Designing a minibinder for a Streptomyces winged helix protein

The target is a winged helix DNA-binding protein from Streptomyces, or possibly one domain of it. Its binding site is mostly helical and draws on both ends of the chain. The binder is a helical protein of 94 residues. All structures and binding effects described here are computed; none is measured.

Target sequence: MQSTAGLSLSRAKVLQALAARGALHQAQLADALGQAQRSVTQIVEGLQRAGLVTRTGDTEDRRRKTVSLTDKGRTTLAMAEQAGTHALRQLFGSLDPQQTASMEALLARLGTTLAR

Starting binder: SKKKQILLVEFIAAMYRFERTDDKKKEKKYEKAEKKIRKEFAKDPKKEQFLHDVIWGLDDIAFNAIENGGEDKNEIVKILKDHIEDSLEELGNQ

A model of the two together, with the target as the first chain:
Amino acid sequence: MQSTAGLSLSRAKVLQALAARGALHQAQLADALGQAQRSVTQIVEGLQRAGLVTRTGDTEDRRRKTVSLTDKGRTTLAMAEQAGTHALRQLFGSLDPQQTASMEALLARLGTTLAR
Amino acid sequence: SKKKQILLVEFIAAMYRFERTDDKKKEKKYEKAEKKIRKEFAKDPKKEQFLHDVIWGLDDIAFNAIENGGEDKNEIVKILKDHIEDSLEELGNQ
């Protein structure tokens, strides 16, 4: 499975939540993402090992440790978002009229659902 | 509401306009529209998360398609559509 500029969806969701909401406890991250705490812990440990987040706190309960973005984490997220957006623009620019029409119809359904 | 209908039109235009313009003034206008849509839906965390998941998935599919040498565009479009449809079904099952 490929990932956008080396950043998987699961890692990107954690970084995005931290970017939007600031530092969060691991339990708060699990709640925000609708994911099991064990899964979030594994993702956060990988992110910390890569230097993208830090964990702080003196408690033995990992769910109460605070997770914060590093400067490298902010930069990595921004680069992945830019690479993905560039690729999407390139792909959409290459579509023929029939492909464009079918994508437009589906996007219209998305817009209608979001209006509700 | 009429405000949400306007945002939907701008959202669709932002997603669609990426293929139609290299005009930097229009690009800035569409980027502003996208930020406005995201800001409006930030008031509803579930809709905000849904929007993030949809956009990230589209970005990821496009990125991988280009990295793998420009696969069959009909197949790529099918994958894009499947992602949006799967997301809509998940939201509707809440």

Each variant mutates the incumbent, the best binder so far, and is compared with it. The starting binder is the first incumbent.

1. Binder Phe11, in helix 1, has no steady contact with the target. Does mutating phenylalanine 11 to tyrosine make a tighter or a looser binder? Prediction: neither, and the incumbent stays. Tyr11 also makes no lasting contact, so its added hydroxyl probably has little to work with.

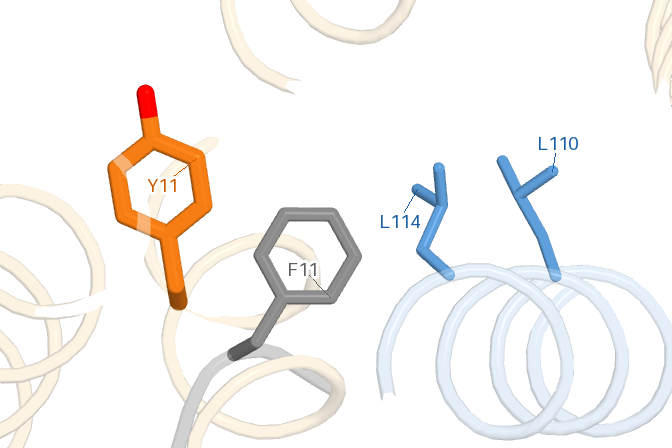
Phenylalanine 11 to tyrosine near target Leu110 and Leu114, with the old side chain gray, the new one orange and target residues blue. Here and below, any dashes link polar atoms that lie close in one sampled model; the description keeps to bonds found in a majority of the models.

2. Binder Lys47, in helix 3, hydrogen-bonds to the backbone of target Leu114 and Arg116, while binder Leu80, in helix 4, rests on target Met103. Does changing both lysine 47 and leucine 80 to tryptophan give the target a stronger partner? Prediction: no, a far weaker one. The variant cannot be placed on the target with confidence. Lost hydrogen bonds or crowding by the large rings could be responsible, and the two mutations cannot be separated.

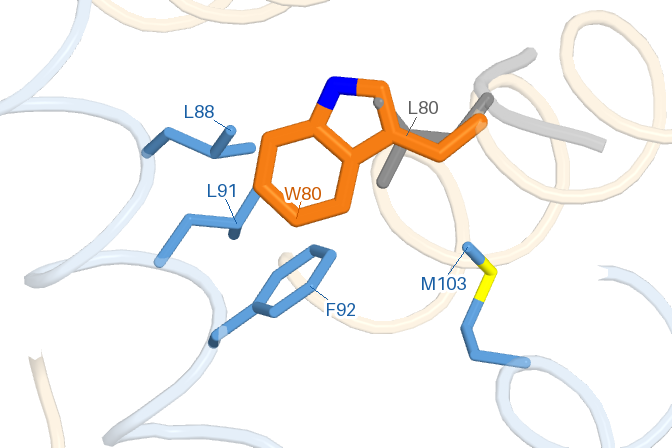
Leucine 80 to tryptophan, with the variant laid onto the earlier pose beside target Leu88, Leu91, Phe92 and Met103.

3. Is mutating binder leucine 80 to valine, at that same contact with target Met103, expected to increase affinity? Prediction: no, a large decrease is expected. Again no reliable bound arrangement emerges. Valine is shorter and less suited to helices, which suggests that this position needs leucine's shape as well as its hydrophobicity.

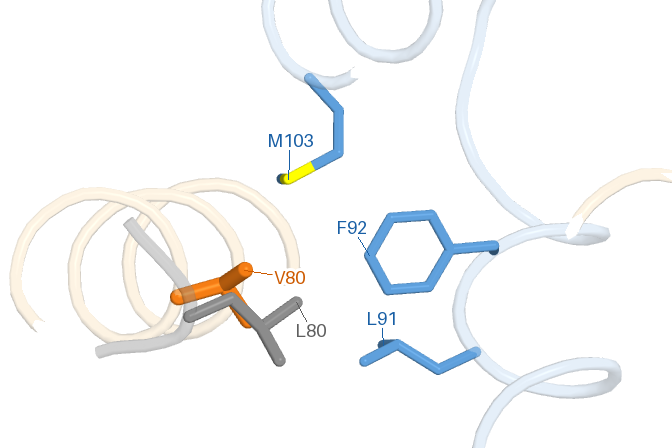
Leucine 80 to valine beside target Leu91, Phe92 and Met103.

4. Binder Tyr16, in helix 1, only grazes target Phe92, and binder Phe50, in helix 3, lies against target Leu114. Would tyrosine 16 to phenylalanine plus phenylalanine 50 to tryptophan hurt binding? Prediction: no, it should help, and this variant becomes the incumbent. The binder shifts, and Phe16 settles among target Phe92, Leu95, Thr100, Met103, Glu104 and Leu107. Trp50 has no steady contact, and binder Lys2 takes over the backbone hydrogen bonds of Lys47. Removing the hydroxyl plausibly lets the ring enter a largely nonpolar pocket, although either mutation may drive the gain.

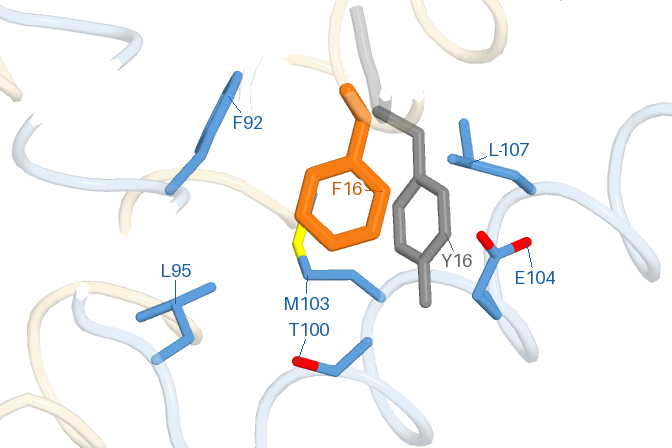
Tyrosine 16 to phenylalanine among target Phe92, Leu95, Thr100, Met103, Glu104 and Leu107.

5. In binder helix 4, Lys81 hydrogen-bonds to target Ser102 and touches Met103 and Leu106, while Glu85 touches target Leu106 and forms a salt bridge with Arg109. Is binding tighter or looser with lysine 81 to serine and glutamate 85 to leucine? Prediction: neither; it roughly matches the incumbent, which stays. Ser81 hardly reaches the target, and Leu85 meets target Leu106 and Leu110. The polar links may matter little, or the new packing may offset their loss.

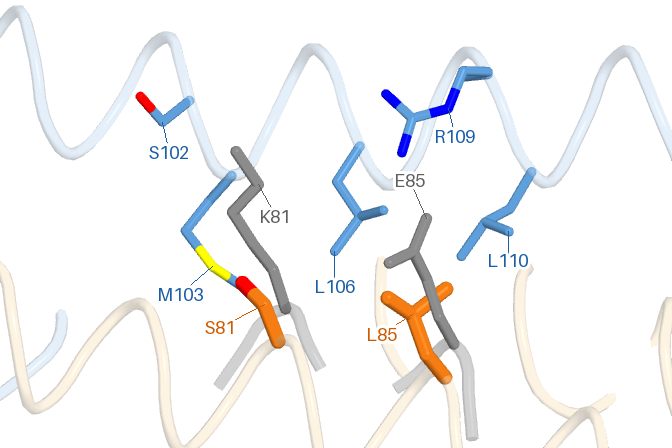
Lysine 81 to serine and glutamate 85 to leucine beside target Ser102, Met103, Leu106, Arg109 and Leu110.

6. In binder helix 1, Met15 touches target Phe92, and Glu19 lies against target Arg89 and Phe92, forming a salt bridge with the arginine. Do methionine 15 to proline and glutamate 19 to lysine make a stronger partner? Prediction: no, a weaker one. Pro15 touches target Leu88 and Phe92, Lys19 moves to target Gly93, and binder Lys2 loses its hold. Proline may distort the helix and Arg89 may repel the lysine; either could account for the decline.

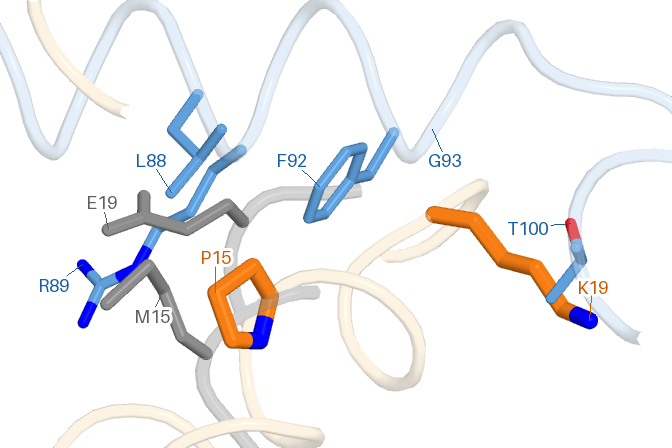
Glutamate 19 to lysine and methionine 15 to proline, with the old binder laid onto the new pose near target Leu88, Arg89, Phe92 and Gly93.

7. In binder helix 3, Trp56 covers target Leu9, Ala12 and Ala80, and Ala62 meets target Ala87, Leu88 and Leu91. Are tryptophan 56 to phenylalanine and alanine 62 to phenylalanine expected to increase affinity? Prediction: no, a large decrease is expected. The binder shifts, Phe56 touches target Lys13 in place of the old patch, and Phe62 keeps Ala87 and Leu91 but loses Leu88. A ring at 62 may push the helices apart, or the smaller ring at 56 may cover too little.

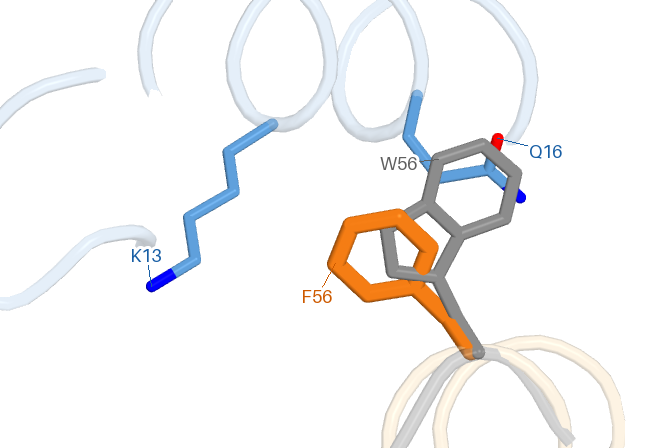
Tryptophan 56 to phenylalanine, with the old binder laid onto the new pose near target Lys13 and Gln16.

8. Binder Glu19 still pairs with target Arg89 and touches Phe92. Would glutamate 19 to leucine hurt binding? Prediction: no, it should help, and the variant becomes the incumbent. Leu19 gives up the salt bridge but lies against target Leu88, Arg89 and Phe92. Binder Leu80 also gains contact with target Phe92 and Met103. Burying nonpolar surface here is apparently worth more than the charge pair.

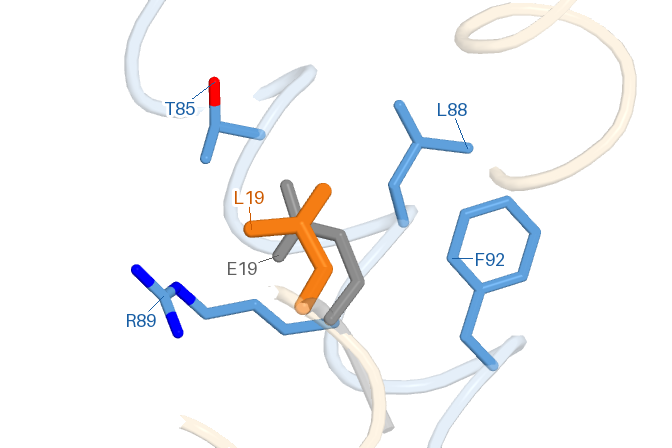
Glutamate 19 to leucine beside target Thr85, Leu88, Arg89 and Phe92.

9. Binder Val9, in helix 1, touches target Leu110 and Leu114, and binder Ala42, in helix 2, just brushes target Arg21. Do valine 9 to histidine and alanine 42 to valine tighten or loosen binding? Prediction: neither, so the incumbent stays. His9 keeps the leucine contacts and hydrogen-bonds to the backbone of target Leu107 and Gly111, while the backbone of Val42 bonds to Arg21. The new bonds may merely replace bonds to water.

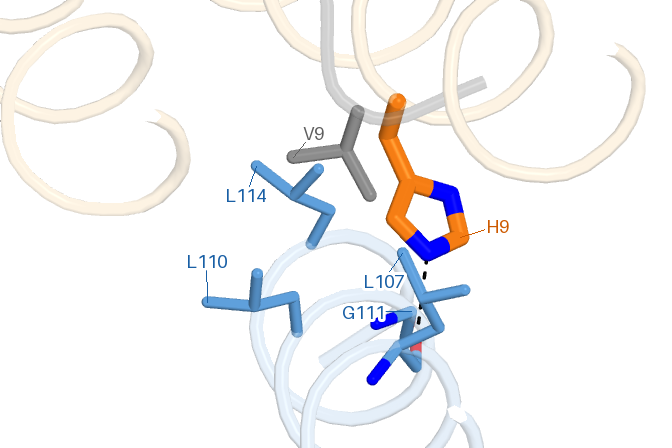
Valine 9 to histidine near target Leu107, Leu110, Gly111 and Leu114.

10. Binder Asn74, in helix 4, hydrogen-bonds to target Gln99. Does asparagine 74 to aspartate give the target a stronger partner? Prediction: no, about an equivalent one, and it is not kept. Asp74 preserves the bond, probably because both side chains can accept it from the glutamine.

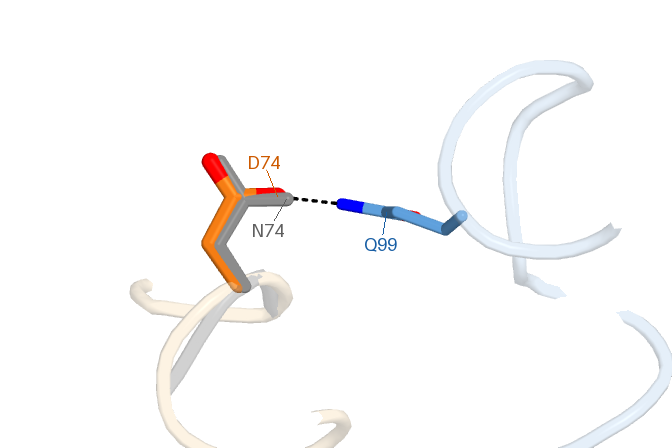
Asparagine 74 to aspartate beside target Gln99.

11. Binder Phe16 occupies the pocket around target Phe92 and Met103, and binder Leu80 touches target Leu91, Phe92 and Met103. Are phenylalanine 16 to glutamine and leucine 80 to arginine expected to increase affinity? Prediction: no, a large decrease is expected. Gln16 retains only Met103, Arg80 loses Leu91, and binder Arg17 loses a salt bridge to target Glu104. Placing polar groups on this greasy surface is probably costly, though each mutation's share is unknown.

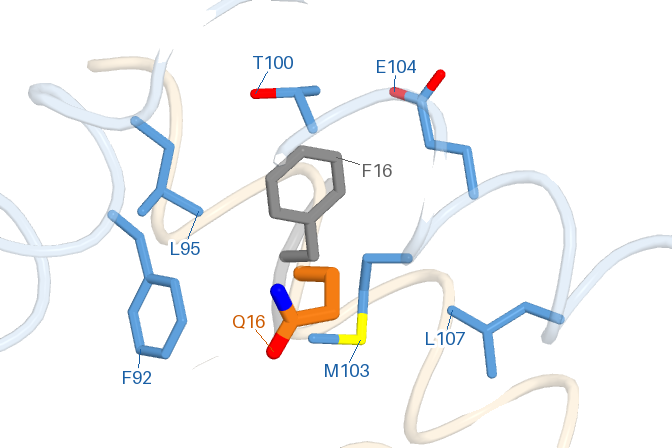
Phenylalanine 16 to glutamine among target Phe92, Leu95, Thr100, Met103, Glu104 and Leu107.

12. Binder Leu19 rests on target Leu88, Arg89 and Phe92. Would leucine 19 to phenylalanine hurt binding? Prediction: no, likely no real effect, and leucine stays. Phe19 keeps these contacts and also reaches target Thr85. The site seems to have room for a ring, but leucine may already cover the surface that matters.

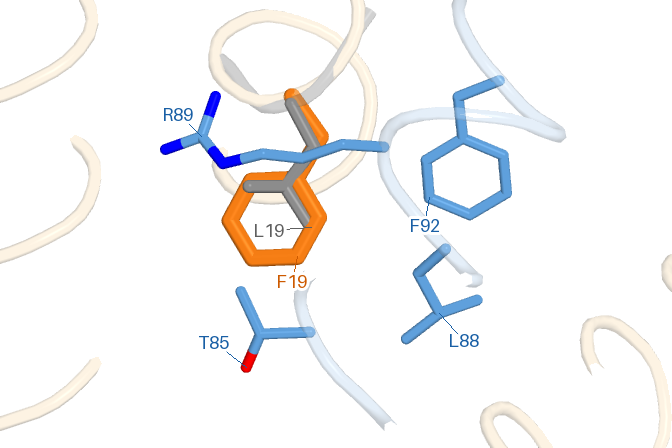
Leucine 19 to phenylalanine beside target Thr85, Leu88, Arg89 and Phe92.

13. Binder Val9 touches target Leu110 and Leu114, and binder Asp59, in helix 3, lies over target Gly84. Is the variant with valine 9 to isoleucine and aspartate 59 to asparagine tighter or looser? Prediction: neither, and the incumbent stays. Ile9 keeps only Leu110, binder Leu88 picks up target Leu114, and Asn59 remains on Gly84. These conservative mutations appear only to redistribute the packing.

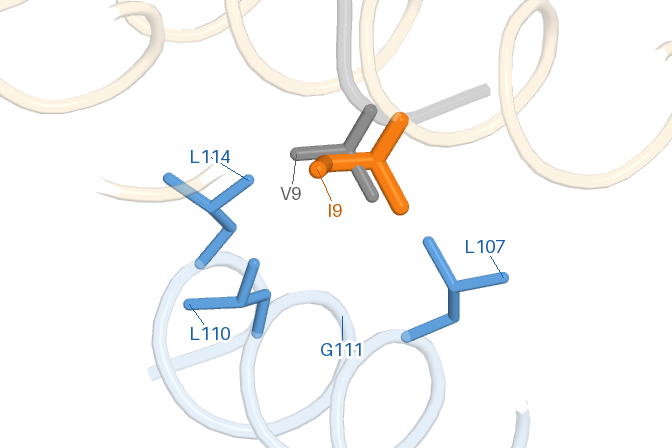
Valine 9 to isoleucine near target Leu107, Leu110, Gly111 and Leu114.

14. Binder Phe16 contacts target Phe92, Leu95, Thr100, Met103, Glu104 and Leu107. Does phenylalanine 16 to alanine make a stronger partner? Prediction: no, a weaker one. Ala16 reaches only Phe92, and nearby binder contacts rearrange. Because this mutation stands alone, it shows that the side chain matters to the predicted binding, most likely by filling the pocket.

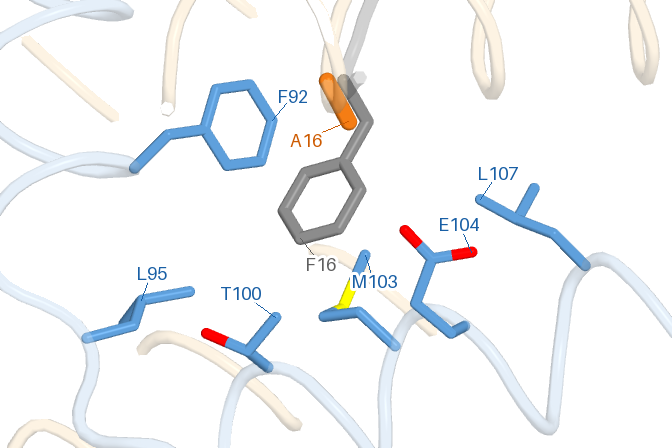
Phenylalanine 16 to alanine among target Phe92, Leu95, Thr100, Met103, Glu104 and Leu107.

15. In binder helix 3, Asp59 lies over target Gly84, and Phe63 covers target Thr4, Ala83, Gly84 and Ala87. Are aspartate 59 to arginine and phenylalanine 63 to leucine expected to increase affinity? Prediction: no, little change is expected, and neither is kept. Arg59 adds contact with target Glu81, while Leu63 loses Ala83. Since Asp, Asn and Arg all appear tolerated at 59, charge there probably matters little.

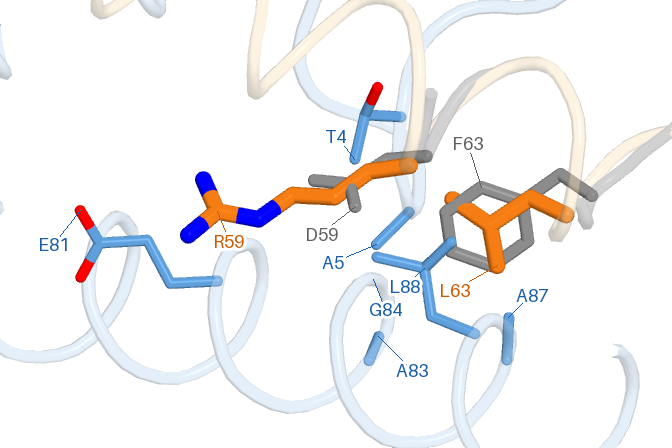
Phenylalanine 63 to leucine and aspartate 59 to arginine near target Thr4, Glu81, Ala83, Gly84 and Ala87.

16. Binder Pro45, in helix 3, touches target Arg21, while binder Gly70, in a loop, makes no lasting contact. Would proline 45 to methionine with glycine 70 to leucine hurt binding? Prediction: no, it should help, and this becomes the incumbent. Met45 keeps Arg21 and extends to target Ala32, and Leu70 reaches target Leu91. Both add nonpolar contact, a plausible reason for the gain, but neither is tested alone.

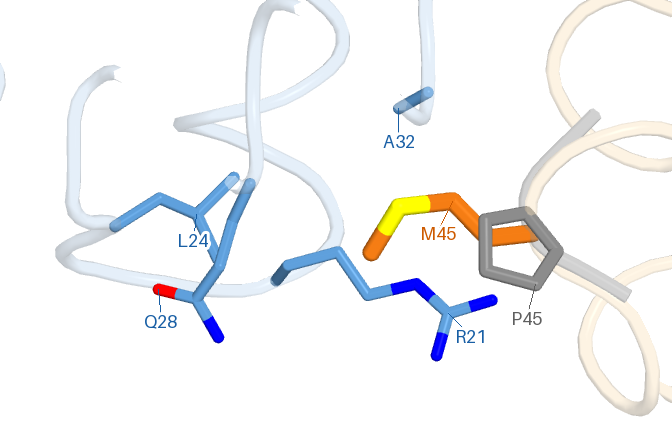
Proline 45 to methionine near target Arg21, Leu24, Gln28 and Ala32.

17. Binder Phe16 contacts target Phe92, Leu95, Thr100, Met103 and Glu104, and the backbone of binder Ala42 hydrogen-bonds to target Arg21. Do phenylalanine 16 to leucine and alanine 42 to lysine tighten or loosen binding? Prediction: neither, and the incumbent stays. Leu16 keeps only Phe92 and Glu104, while Lys42 retains the Arg21 bond and adds one to the backbone of target Ala20. Leucine may be bulky enough for the pocket, or Lys42 may make up for a loss.

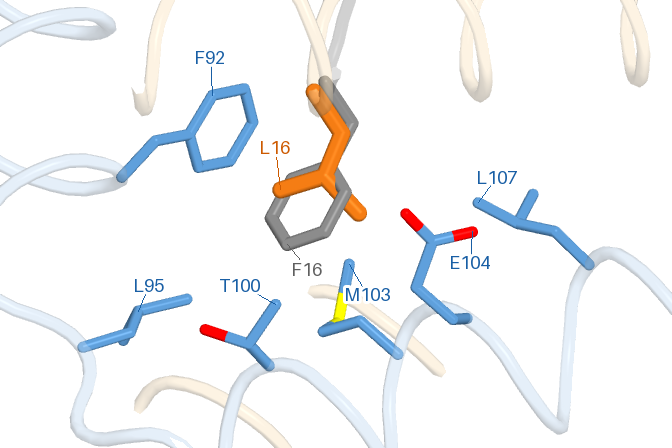
Phenylalanine 16 to leucine among target Phe92, Leu95, Thr100, Met103, Glu104 and Leu107.

The best design is variant 16, which carries binder Phe16, Leu19, Met45, Trp50 and Leu70. It is predicted to bind far better than the starting binder, with a confidently modelled interface.

Final binder: SKKKQILLVEFIAAMFRFLRTDDKKKEKKYEKAEKKIRKEFAKDMKKEQWLHDVIWGLDDIAFNAIENGLEDKNEIVKILKDHIEDSLEELGNQ

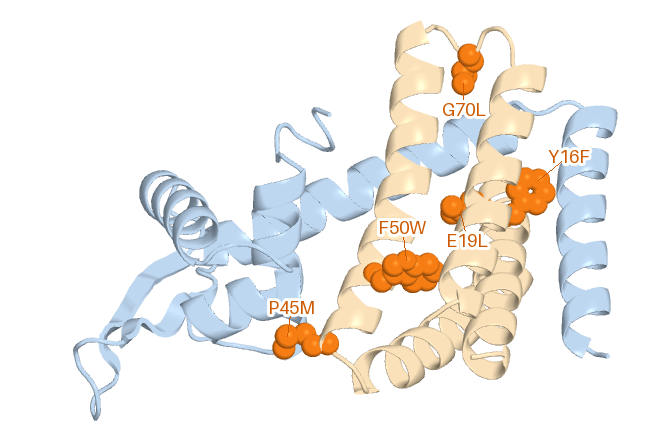
The final complex, with the target pale blue, the binder pale orange and side chains that differ from the start as orange spheres.

The predictions favor a binder that covers the target's nonpolar surface around Leu88, Leu91, Phe92 and Met103. Binder position 16 does best with a large hydrophobic side chain: phenylalanine, or perhaps leucine. Position 19 prefers leucine or phenylalanine to glutamate, despite neighbouring target Arg89. Position 80 favors leucine, as every variant replacing it fares far worse. Methionine at 45 and leucine at 70 are favored together, and Trp56 and Ala62 are best kept as a pair. Binder positions 9, 11, 42, 59, 63, 74, 81 and 85 tolerate the changes tried, and the extra hydrogen bonds at 9 and 42 bring no clear predicted gain.

The predictions argue against alanine at binder position 16 and valine at 80. With less certainty, because these mutations come in pairs, they also disfavor polar side chains at 16 and 80, tryptophan at 47 and 80, proline at 15 with lysine at 19, and phenylalanine at 56 and 62.